# Shaping an antibody Fv against a cupin barrel protein

The binder covers a patch of strands and loops, mixing charged, polar and nonpolar residues, on a Cupin 2 conserved barrel domain-containing protein from Hymenobacteraceae. All structures and binding effects here are model predictions, and experiments might show otherwise.

Target: MKMNIPEQLEFKDDKPATLQLKNTDKQHTIVIGLKKGQILKKHFSATPALLIVLKGLIAFEMEGTTTQVAALNTFDIPPTIPHEVTGVEESIFLLIKDKA

Starting Fv: VH: DVQLQESGPSLVKPSQTLSLTCSVTGDSITSYGSSWIRKFPGNRLEYMGYVVYSGNTYYNPSLKSRISITRDTSKNQYYLDLNSVTTEDTATYYCANSQGRYWGQGTLVTVSA VL: DIVLTQSPATLSVTPGNSVSLSCRASQSVLSLLHWYQQKSHESPRLLIKFASIRESGIPSRFSGSGSGTDFTLSINSVETEDFGMYFCQQKLQQPRTFGGGTKLEIK

The predicted pose of the binder on its target:
Amino acid sequence: MKMNIPEQLEFKDDKPATLQLKNTDKQHTIVIGLKKGQILKKHFSATPALLIVLKGLIAFEMEGTTTQVAALNTFDIPPTIPHEVTGVEESIFLLIKDKA
Amino acid sequence: DVQLQESGPSLVKPSQTLSLTCSVTGDSITSYGSSWIRKFPGNRLEYMGYVVYSGNTYYNPSLKSRISITRDTSKNQYYLDLNSVTTEDTATYYCANSQGRYWGQGTLVTVSA
Amino acid sequence: DIVLTQSPATLSVTPGNSVSLSCRASQSVLSLLHWYQQKSHESPRLLIKFASIRESGIPSRFSGSGSGTDFTLSINSVETEDFGMYFCQQKLQQPRTFGGGTKLEIK
């Protein structure tokens, strides 16, 4: 079944936009949308995740290090480490999370 | 809301260890990186180092092995020790979260004989 | 270390006029540059993060632009409370470094 992410993703003023793409026994895939300056606030997951930027530019902060991730680039997120994502530009990215 | 407060001596003699405490309220010190910055006479800022969620530390190479940053999560405090100080270490010392949003008020430490 | 060079060292301005402050990096810092204000007897205050994002609570007369090596902080219609020191800081490479500052003073 085809899905158009921009049509289905509702950007919000007060919090990041979210859209669940896939939730199986083995993985959870979520789309996150950030307006410029919006923050996916500090959190962590028990399991590893892969971040893939579809559009825009984000700053990924973890353990005192800041990494800028542009469209069509990825970042491997280790489990149990707090991190935060800021939309440097209006951005859309995937979070692909393993399940235990 | 998050608040940081430096405390410690305002006068330290050369060759001694400068020891400062940062007390944090409004959030856990493990929520953000916990950093020390100093401002020298003449308005030059130096990022000294930090301790992060995992307990790992980063120190500015300019301070070599003279610096130690530690923490006590049960007291929600973190600490700066700077060994073998000289008059060149006279500065205003700040604690701050690593993102730079929250700063203490700063404490002037003078190193003089 | 990445050196940040701020210019001018001192900028005199009549309130109501607009100014631009420059920060030049010795190598690309991407967009990982912050701007701070420090008034007399106060702690540094984060104004702009990631080159162009105004921190919550900062007046809209402050704006930032640039990427790579050349960055600008702009203040439209300077107000009397804006006088003080302004510093840039890069967060791309350890150690994090600050510029030497620009003093904004009344003309």
């Amino acid at each position: 079944m085809k899905m158009n992410i921009p049509e289905q993703l509702e950007f919000k003023d007060d919090k990041p936009a979210t859209l669940q793409l896939k939730n199986t026994d083995k993985q959870h895939t979520i789309v996150i949308g950030l307006k410029k300056g919006q923050i996916l606030k500090k959190h962590f997951s028990a399991t590893p995740a892969l971040l893939i930027v579809l559009k825009g530019l984000i700053a990924f902060e973890m353990e005192g290090t800041t990494t800028q991730v542009a469209a069509l680039n990825t970042f491997d997120i280790p489990p149990t480490i707090p991190h935060e994502v800021t939309g440097v530009e209006e951005s859309i990215f995937l979070l692909i999370k393993d399940k235990a | 809301d998050v608040q940081l407060q430096e405390s410690g001596p305002s006068l330290v003699k050369p060759s001694q260890t400068l020891s400062l405490t940062c007390s944090v309220t409004g959030d856990s010190i493990t929520s953000y990186g916990s950093s020390w910055i100093r401002k020298f006479p003449g308005n030059r800022l130096e990022y000294m180092g930090y301790v992060v969620y995992s307990g790992n530390t980063y120190y500015n190479p300019s301070l070599k092995s003279r610096i130690s940053i530690t923490r006590d999560t049960s007291k929600n405090q973190y600490y700066l020790d700077l060994n073998s100080v000289t008059t060149e270490d006279t500065a205003t010392y700040y604690c701050a979260n690593s993102q730079g949003r929250y700063w203490g008020q700063g404490t002037l430490v003078t190193v003089s004989a | 270390d990445i050196v940040l060079t701020q210019s001018p060292a001192t900028l005199s301005v009549t309130p109501g006029n607009s100014v631009s402050l420059s920060c030049r990096a010795s190598q690309s810092v991407l967009s990982l540059l912050h701007w701070y204000q420090q008034k007399s007897h106060e702690s540094p205050r984060l104004l702009i993060k990631f080159a162009s994002i105004r921190e919550s609570g900062i007046p809209s007369r402050f704006s930032g632009s640039g990427s790579g090596t050349d960055f600008t902080l702009s203040i439209n219609s300077v107000e009397t409370e804006d006088f003080g020191m302004y510093f840039c800081q890069q967060k791309l490479q350890q150690p994090r470094t600050f510029g030497g500052g620009t003093k904004l003073e009344i003309k």

The binder's heavy chain (HC) and light chain (LC) are each numbered sequentially. Every variant is built on, and compared with, the best design so far, called the template.

## LC: S to A at position 31, K to A at 91, Q to P at 94

LC S31 hydrogen-bonds through its backbone to target Q68, K91 forms a salt bridge with target E61, and Q94 grazes target G64. Can these mutations be regarded as beneficial for engagement?

No, they are predicted to be highly detrimental, leaving no reliable pose. Removing the charge partner of E61 may matter at this stage, but the mutations cannot be separated.

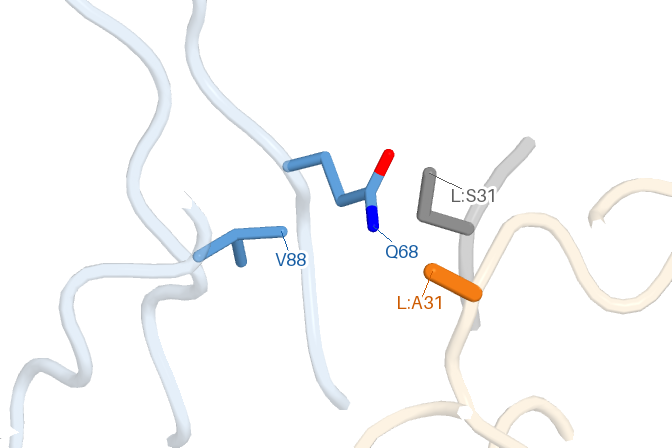
LC S to A at position 31 near target Q68 and V88, with the old side chain gray, the new orange and target residues blue. Here and below, any dashes link polar atoms that lie close in one sampled model; the text follows the consensus of the predictions, so the two can differ.

## HC: Y to Q at position 32, V to S at 52

HC Y32 rests against target K42, and V52 against target E63. Should I expect this pair to boost binding?

No, expect a steep decline: the model finds no convincing placement. Losing the aromatic surface beside K42 is one possible cause.

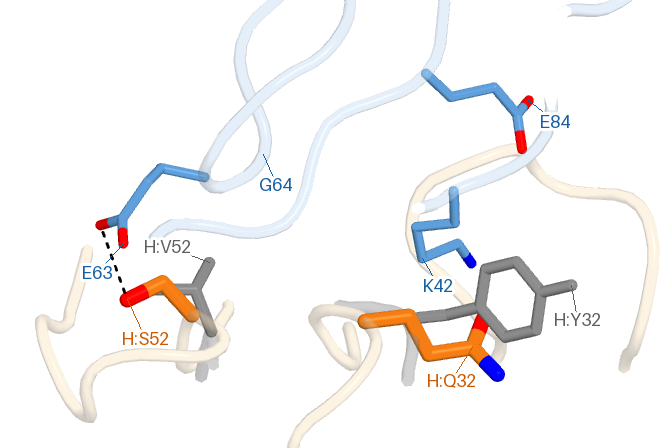
HC Y to Q at position 32 and V to S at 52, near target K42, E63 and E84.

## LC: F to I at position 50, R to S at 96

LC F50 lies across target A59, E61, T66, T86 and V88, while R96 hydrogen-bonds to the backbone of target G64. How do these mutations alter recognition?

Predicted recognition worsens sharply, and the binding mode becomes uncertain. Isoleucine probably cannot cover the strands as a flat ring does, though serine may contribute.

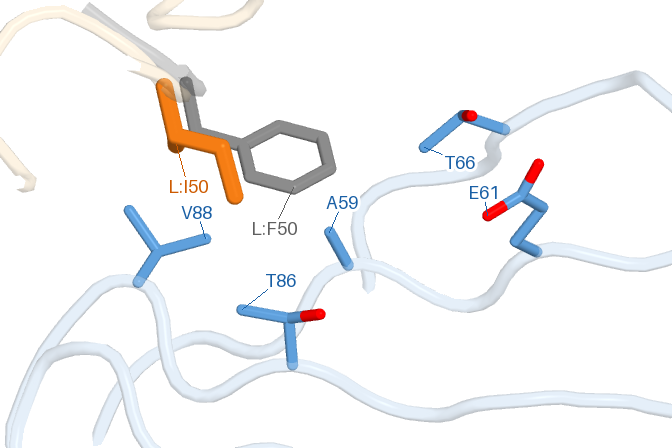
LC F to I at position 50, near target A59, T86 and V88.

## HC: Y to E at position 53, Q to K at 99; LC: Q to N at 94

HC Y53 touches target P82 and makes a backbone hydrogen bond to target E63. HC Q99 hydrogen-bonds to target E84, and LC Q94 skims target G64. Is this combination beneficial?

Yes, it is predicted to be, and it becomes the template. HC E53 forms a salt bridge with target K42, despite lying near the like-charged E63, and HC K99 pairs with target E61 and E84. LC N94 has no lasting contact. HC Y32 and Y50 gain hydrogen bonds to E84 and the G64 backbone, respectively. Complementary charges likely explain the gain, though no mutation earns individual credit.

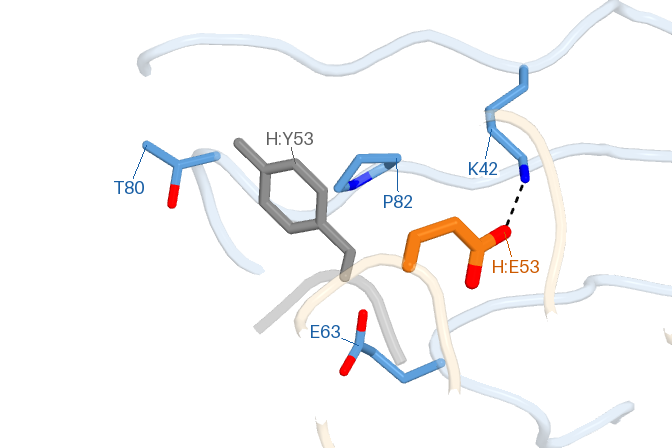
HC Y to E at position 53, near target K42, E63 and P82.

## HC: E to Y at position 53; LC: I to H at 53

HC E53 pairs with target K42, and LC I53 nestles against target K36 and G37. Should I expect a boost?

No, a large decline is predicted, with no dependable pose. Tyrosine gives up the salt bridge and histidine makes a nonpolar contact more polar; either could be responsible.

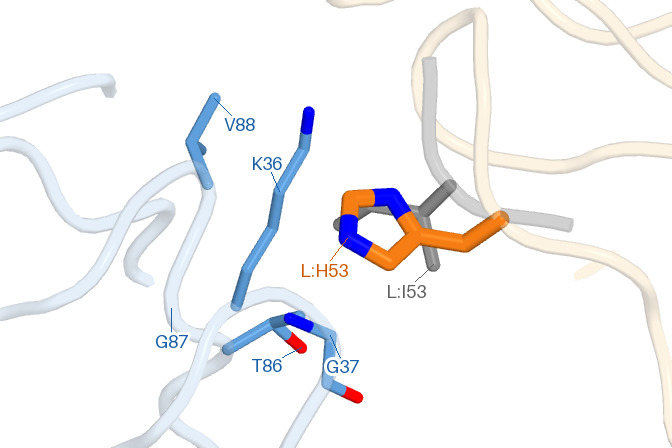
LC I to H at position 53, near target K36, G37 and V88.

## HC: S to R at position 54; LC: S to F at 31, F to R at 50

HC S54 hydrogen-bonds to target E63, the LC S31 backbone bonds to target Q68, and LC F50 covers target A59, T86 and V88. How does recognition change?

It becomes much worse in the model, which cannot place the binder confidently. Arginine probably suits the ring's largely nonpolar site poorly, and replacing the serines may cause crowding.

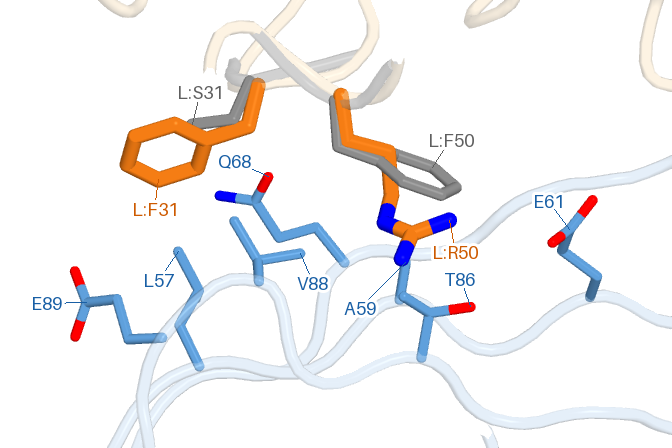
LC S to F at position 31 and F to R at 50, laid onto the template's pose near target A59, Q68 and V88.

## HC: V to S at position 52, K to Q at 99

HC V52 leans on target E63, and K99 bridges target E61 and E84. Can this pair be regarded as beneficial?

No, it is predicted to be about neutral, so the template stays. HC S52 adds a hydrogen bond to E63, Q99 replaces the salt bridges with hydrogen bonds, and Y50 loses its bond to target G64. Gains and losses may cancel.

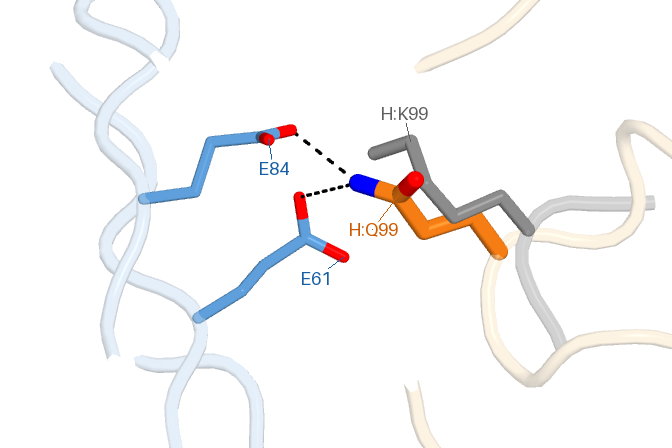
HC K to Q at position 99, near target E61 and E84.

## LC: L to A at position 30, F to L at 50

LC L30 sits against target Q68, and F50 against target A59, T86 and V88. Should I expect tighter binding?

No, the model points to a decline. LC A30 hardly reaches Q68, and L50 keeps A59 and T86 but loses V88. The smaller side chains apparently cover too little surface.

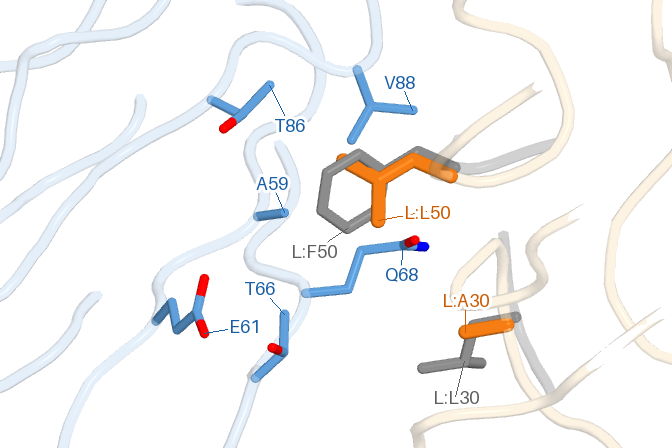
LC L to A at position 30 and F to L at 50, near target A59, Q68 and V88.

## HC: N to T at position 56; LC: L to T at 32

HC N56 brushes target E63, while LC L32 presses on target T66. How do the threonines alter recognition?

Predicted recognition worsens. HC T56 remains peripheral. LC T32 keeps T66 and hydrogen-bonds to target Q68, and LC F50 reaches T66. However, LC S31 loses its bond to Q68 and LC K91 its bridge to target E61, which may outweigh those gains.

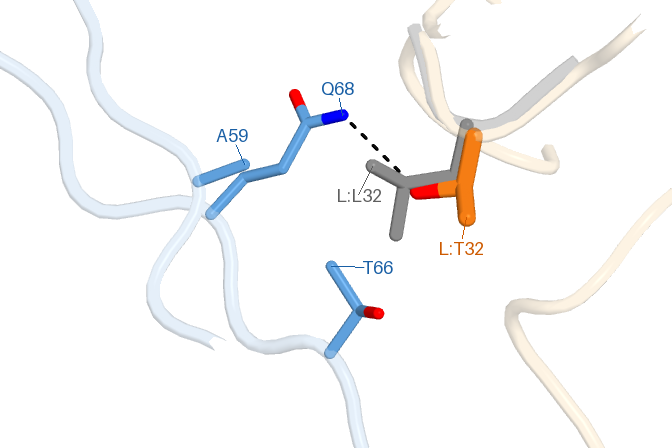
LC L to T at position 32, near target T66 and Q68.

## HC: Y to F at position 58; LC: R to Y at 96

HC Y58 has no consistent target contact, and LC R96 bonds to the backbone of target G64. Are these mutations beneficial for engagement?

No, they are computed to be detrimental. HC F58 just reaches target E63 and LC Y96 preserves the G64 bond, but LC K91 loses its bridge to target E61. The new ring at 96 may disturb its neighbours.

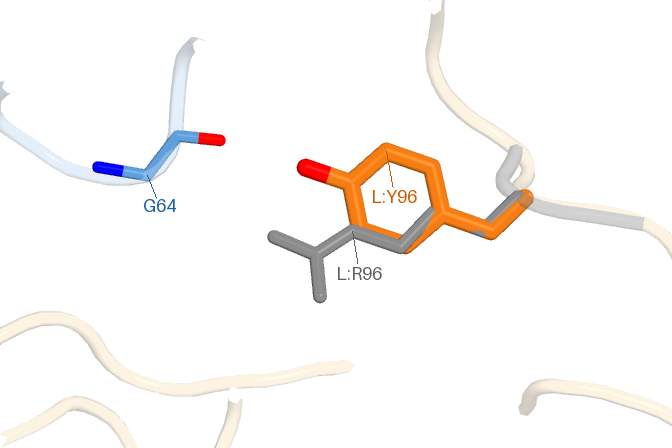
LC R to Y at position 96, near target G64.

## HC: G to V at position 33; LC: R to L at 96

HC G33 makes no steady contact, while LC R96 still bonds to target G64. Should I expect this pair to boost binding?

Yes, a boost is predicted, and this variant becomes the template. HC V33 settles against G64, whose lack of a side chain allows close approach, and LC L96 has no stable contact. Better packing may offset several losses: the R96 bond, HC Y32's hold on target K42 and E84, and HC K99's bridge to target E61.

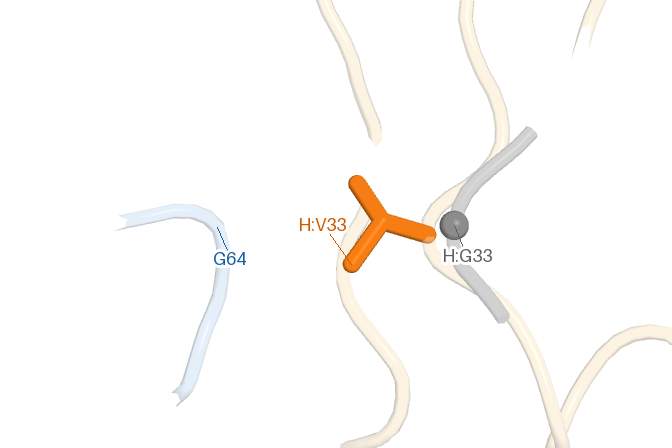
HC G to V at position 33, near target G64.

## HC: V to R at position 33, V to T at 52; LC: K to Q at 91

HC V33 and V52 lie against target G64 and E63, respectively. LC K91 now only grazes target E61 and T66. What happens to recognition?

It is predicted to worsen. Yet HC R33 hydrogen-bonds to the G64 backbone, HC T52 to E63 and LC Q91 to T66. These contacts do not explain the decline, although losing valine's compact fit on G64 might.

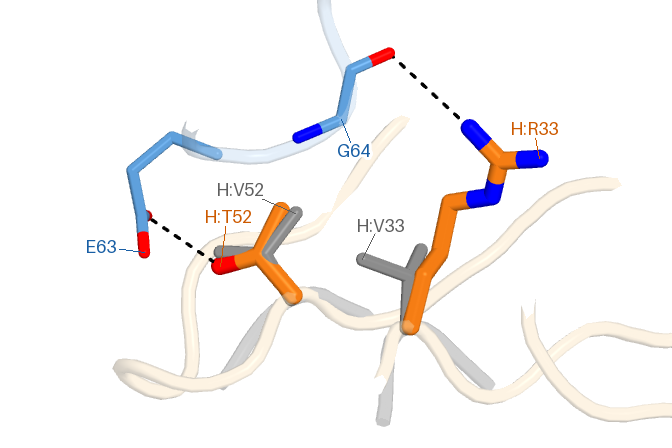
HC V to R at position 33 and V to T at 52, near target E63 and G64.

## LC: S to Q at position 31, F to S at 50

LC S31 holds target Q68 through its backbone, and F50 spans target A59, T86 and V88. Can this pair be regarded as beneficial?

No, it is predicted to be severely detrimental, and no trustworthy pose emerges. Serine probably leaves the nonpolar patch uncovered, consistent with the earlier declines whenever F50 is replaced.

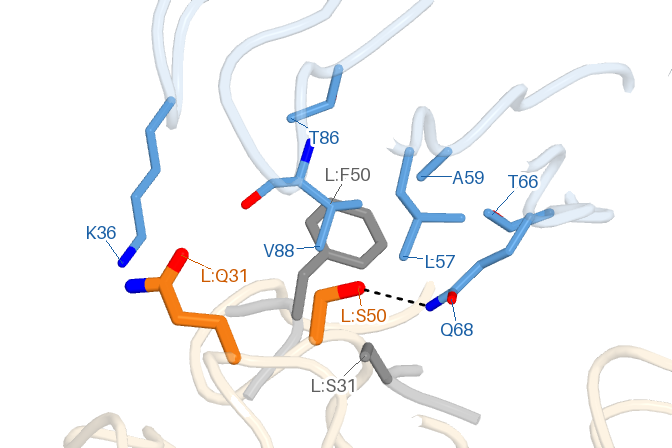
LC S to Q at position 31 and F to S at 50, near target A59, Q68 and V88.

## HC: Y to H at position 32, V to F at 52

HC Y32 now just brushes target K42, while V52 rests on target E63. Should I expect stronger binding?

No, expect a large decline in modelled binding. HC H32 stays marginal, F52 touches both E63 and target G64, and Y50 loses its packing on G64. The bulky ring may push that neighbour aside, though histidine could share the blame.

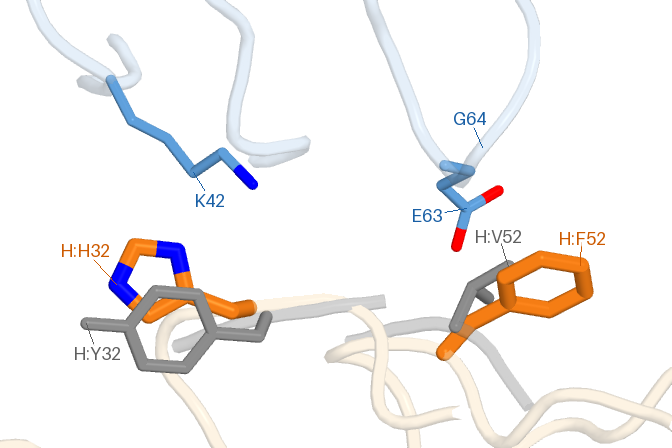
HC Y to H at position 32 and V to F at 52, near target K42, E63 and G64.

## HC: Y to N at position 50, S to G at 54; LC: S to E at 31

HC Y50 lies on target G64 and bonds to its backbone, HC S54 bonds to target E63, and the LC S31 backbone to target Q68. How is recognition altered?

Predicted recognition worsens. LC E31 adds a hydrogen bond to Q68 and packs against it and target V88, and HC E53 no longer sits near E63. But HC N50 and G54 lose contact, and releasing this target loop probably costs more.

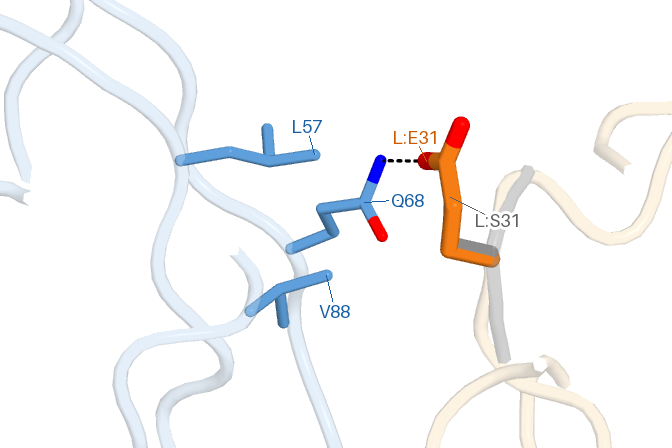
LC S to E at position 31, near target L57, Q68 and V88.

## HC: V to L at position 52, E to F at 53; LC: L to I at 30

HC V52 contacts target E63, HC E53 pairs with target K42, and LC L30 touches target Q68. Is this set beneficial for engagement?

No, it is predicted to be very detrimental, with the placement left unresolved. Losing the salt bridge and adding bulk beside E63 are both plausible causes.

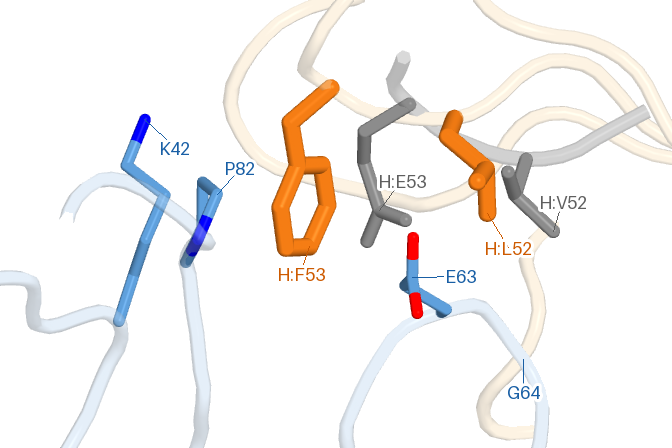
HC V to L at position 52 and E to F at 53, near target K42, E63 and P82.

## HC: V to S at position 52; LC: K to V at 91

HC V52 abuts target E63, and LC K91 lightly touches target E61 and T66. Should I expect a boost?

Yes, the model makes a boost likely, and both mutations are kept. HC S52 hydrogen-bonds to E63, which also gains bonds from HC N56, the S54 backbone and, at its own backbone, Y50. LC V91 merely skims T66. This polar network probably helps, but earlier variants with S52 bring no gain, so its value seems to depend on context.

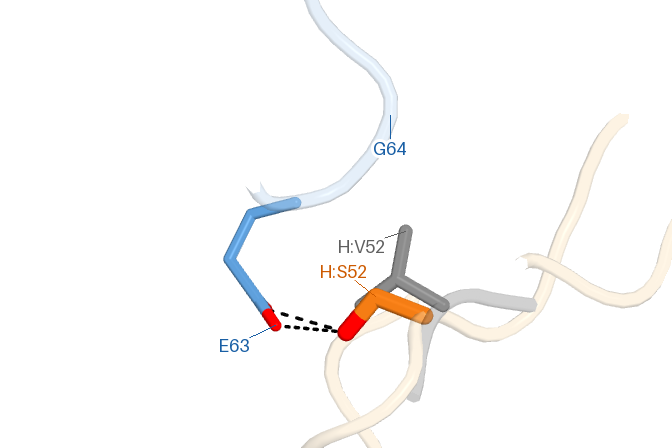
HC V to S at position 52, near target E63 and G64.

## What this target wants from a binder

This last variant is the best overall, with a confident modelled interface and far better predicted binding than the start. It carries HC V33, S52, E53 and K99, and LC V91, N94 and L96.

Final Fv: VH: DVQLQESGPSLVKPSQTLSLTCSVTGDSITSYVSSWIRKFPGNRLEYMGYVSESGNTYYNPSLKSRISITRDTSKNQYYLDLNSVTTEDTATYYCANSKGRYWGQGTLVTVSA VL: DIVLTQSPATLSVTPGNSVSLSCRASQSVLSLLHWYQQKSHESPRLLIKFASIRESGIPSRFSGSGSGTDFTLSINSVETEDFGMYFCQQVLQNPLTFGGGTKLEIK

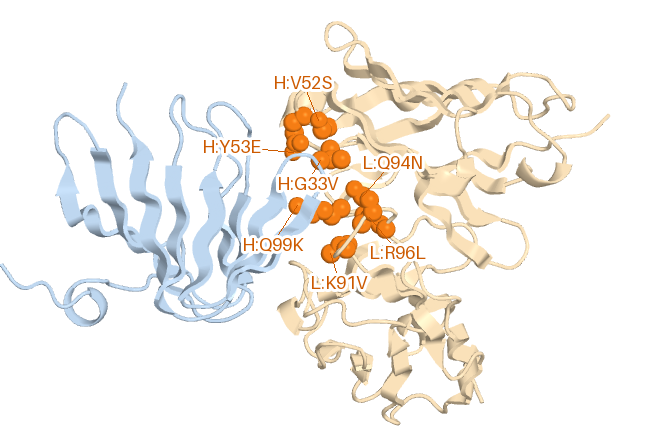
The final complex, with the target pale blue, the binder pale orange and side chains that differ from the start as orange spheres.

The predictions favor surrounding target E63 with small hydrogen-bonding side chains at HC 52, 54 and 56, and covering target G64 with HC V33 and Y50. They favor matched charges: glutamate at HC 53 for target K42, and lysine at HC 99 for target E61 and E84. Over the strands, they favor LC F50 on target A59, T66, T86 and V88, flanked by aliphatic residues at LC 30, 32 and 53.

They disfavor replacing LC F50, enlarging HC 52, swapping HC E53 for an aromatic residue, or adding hydrogen bonds at the expense of packing. Because every variant combines mutations, these preferences remain inferences.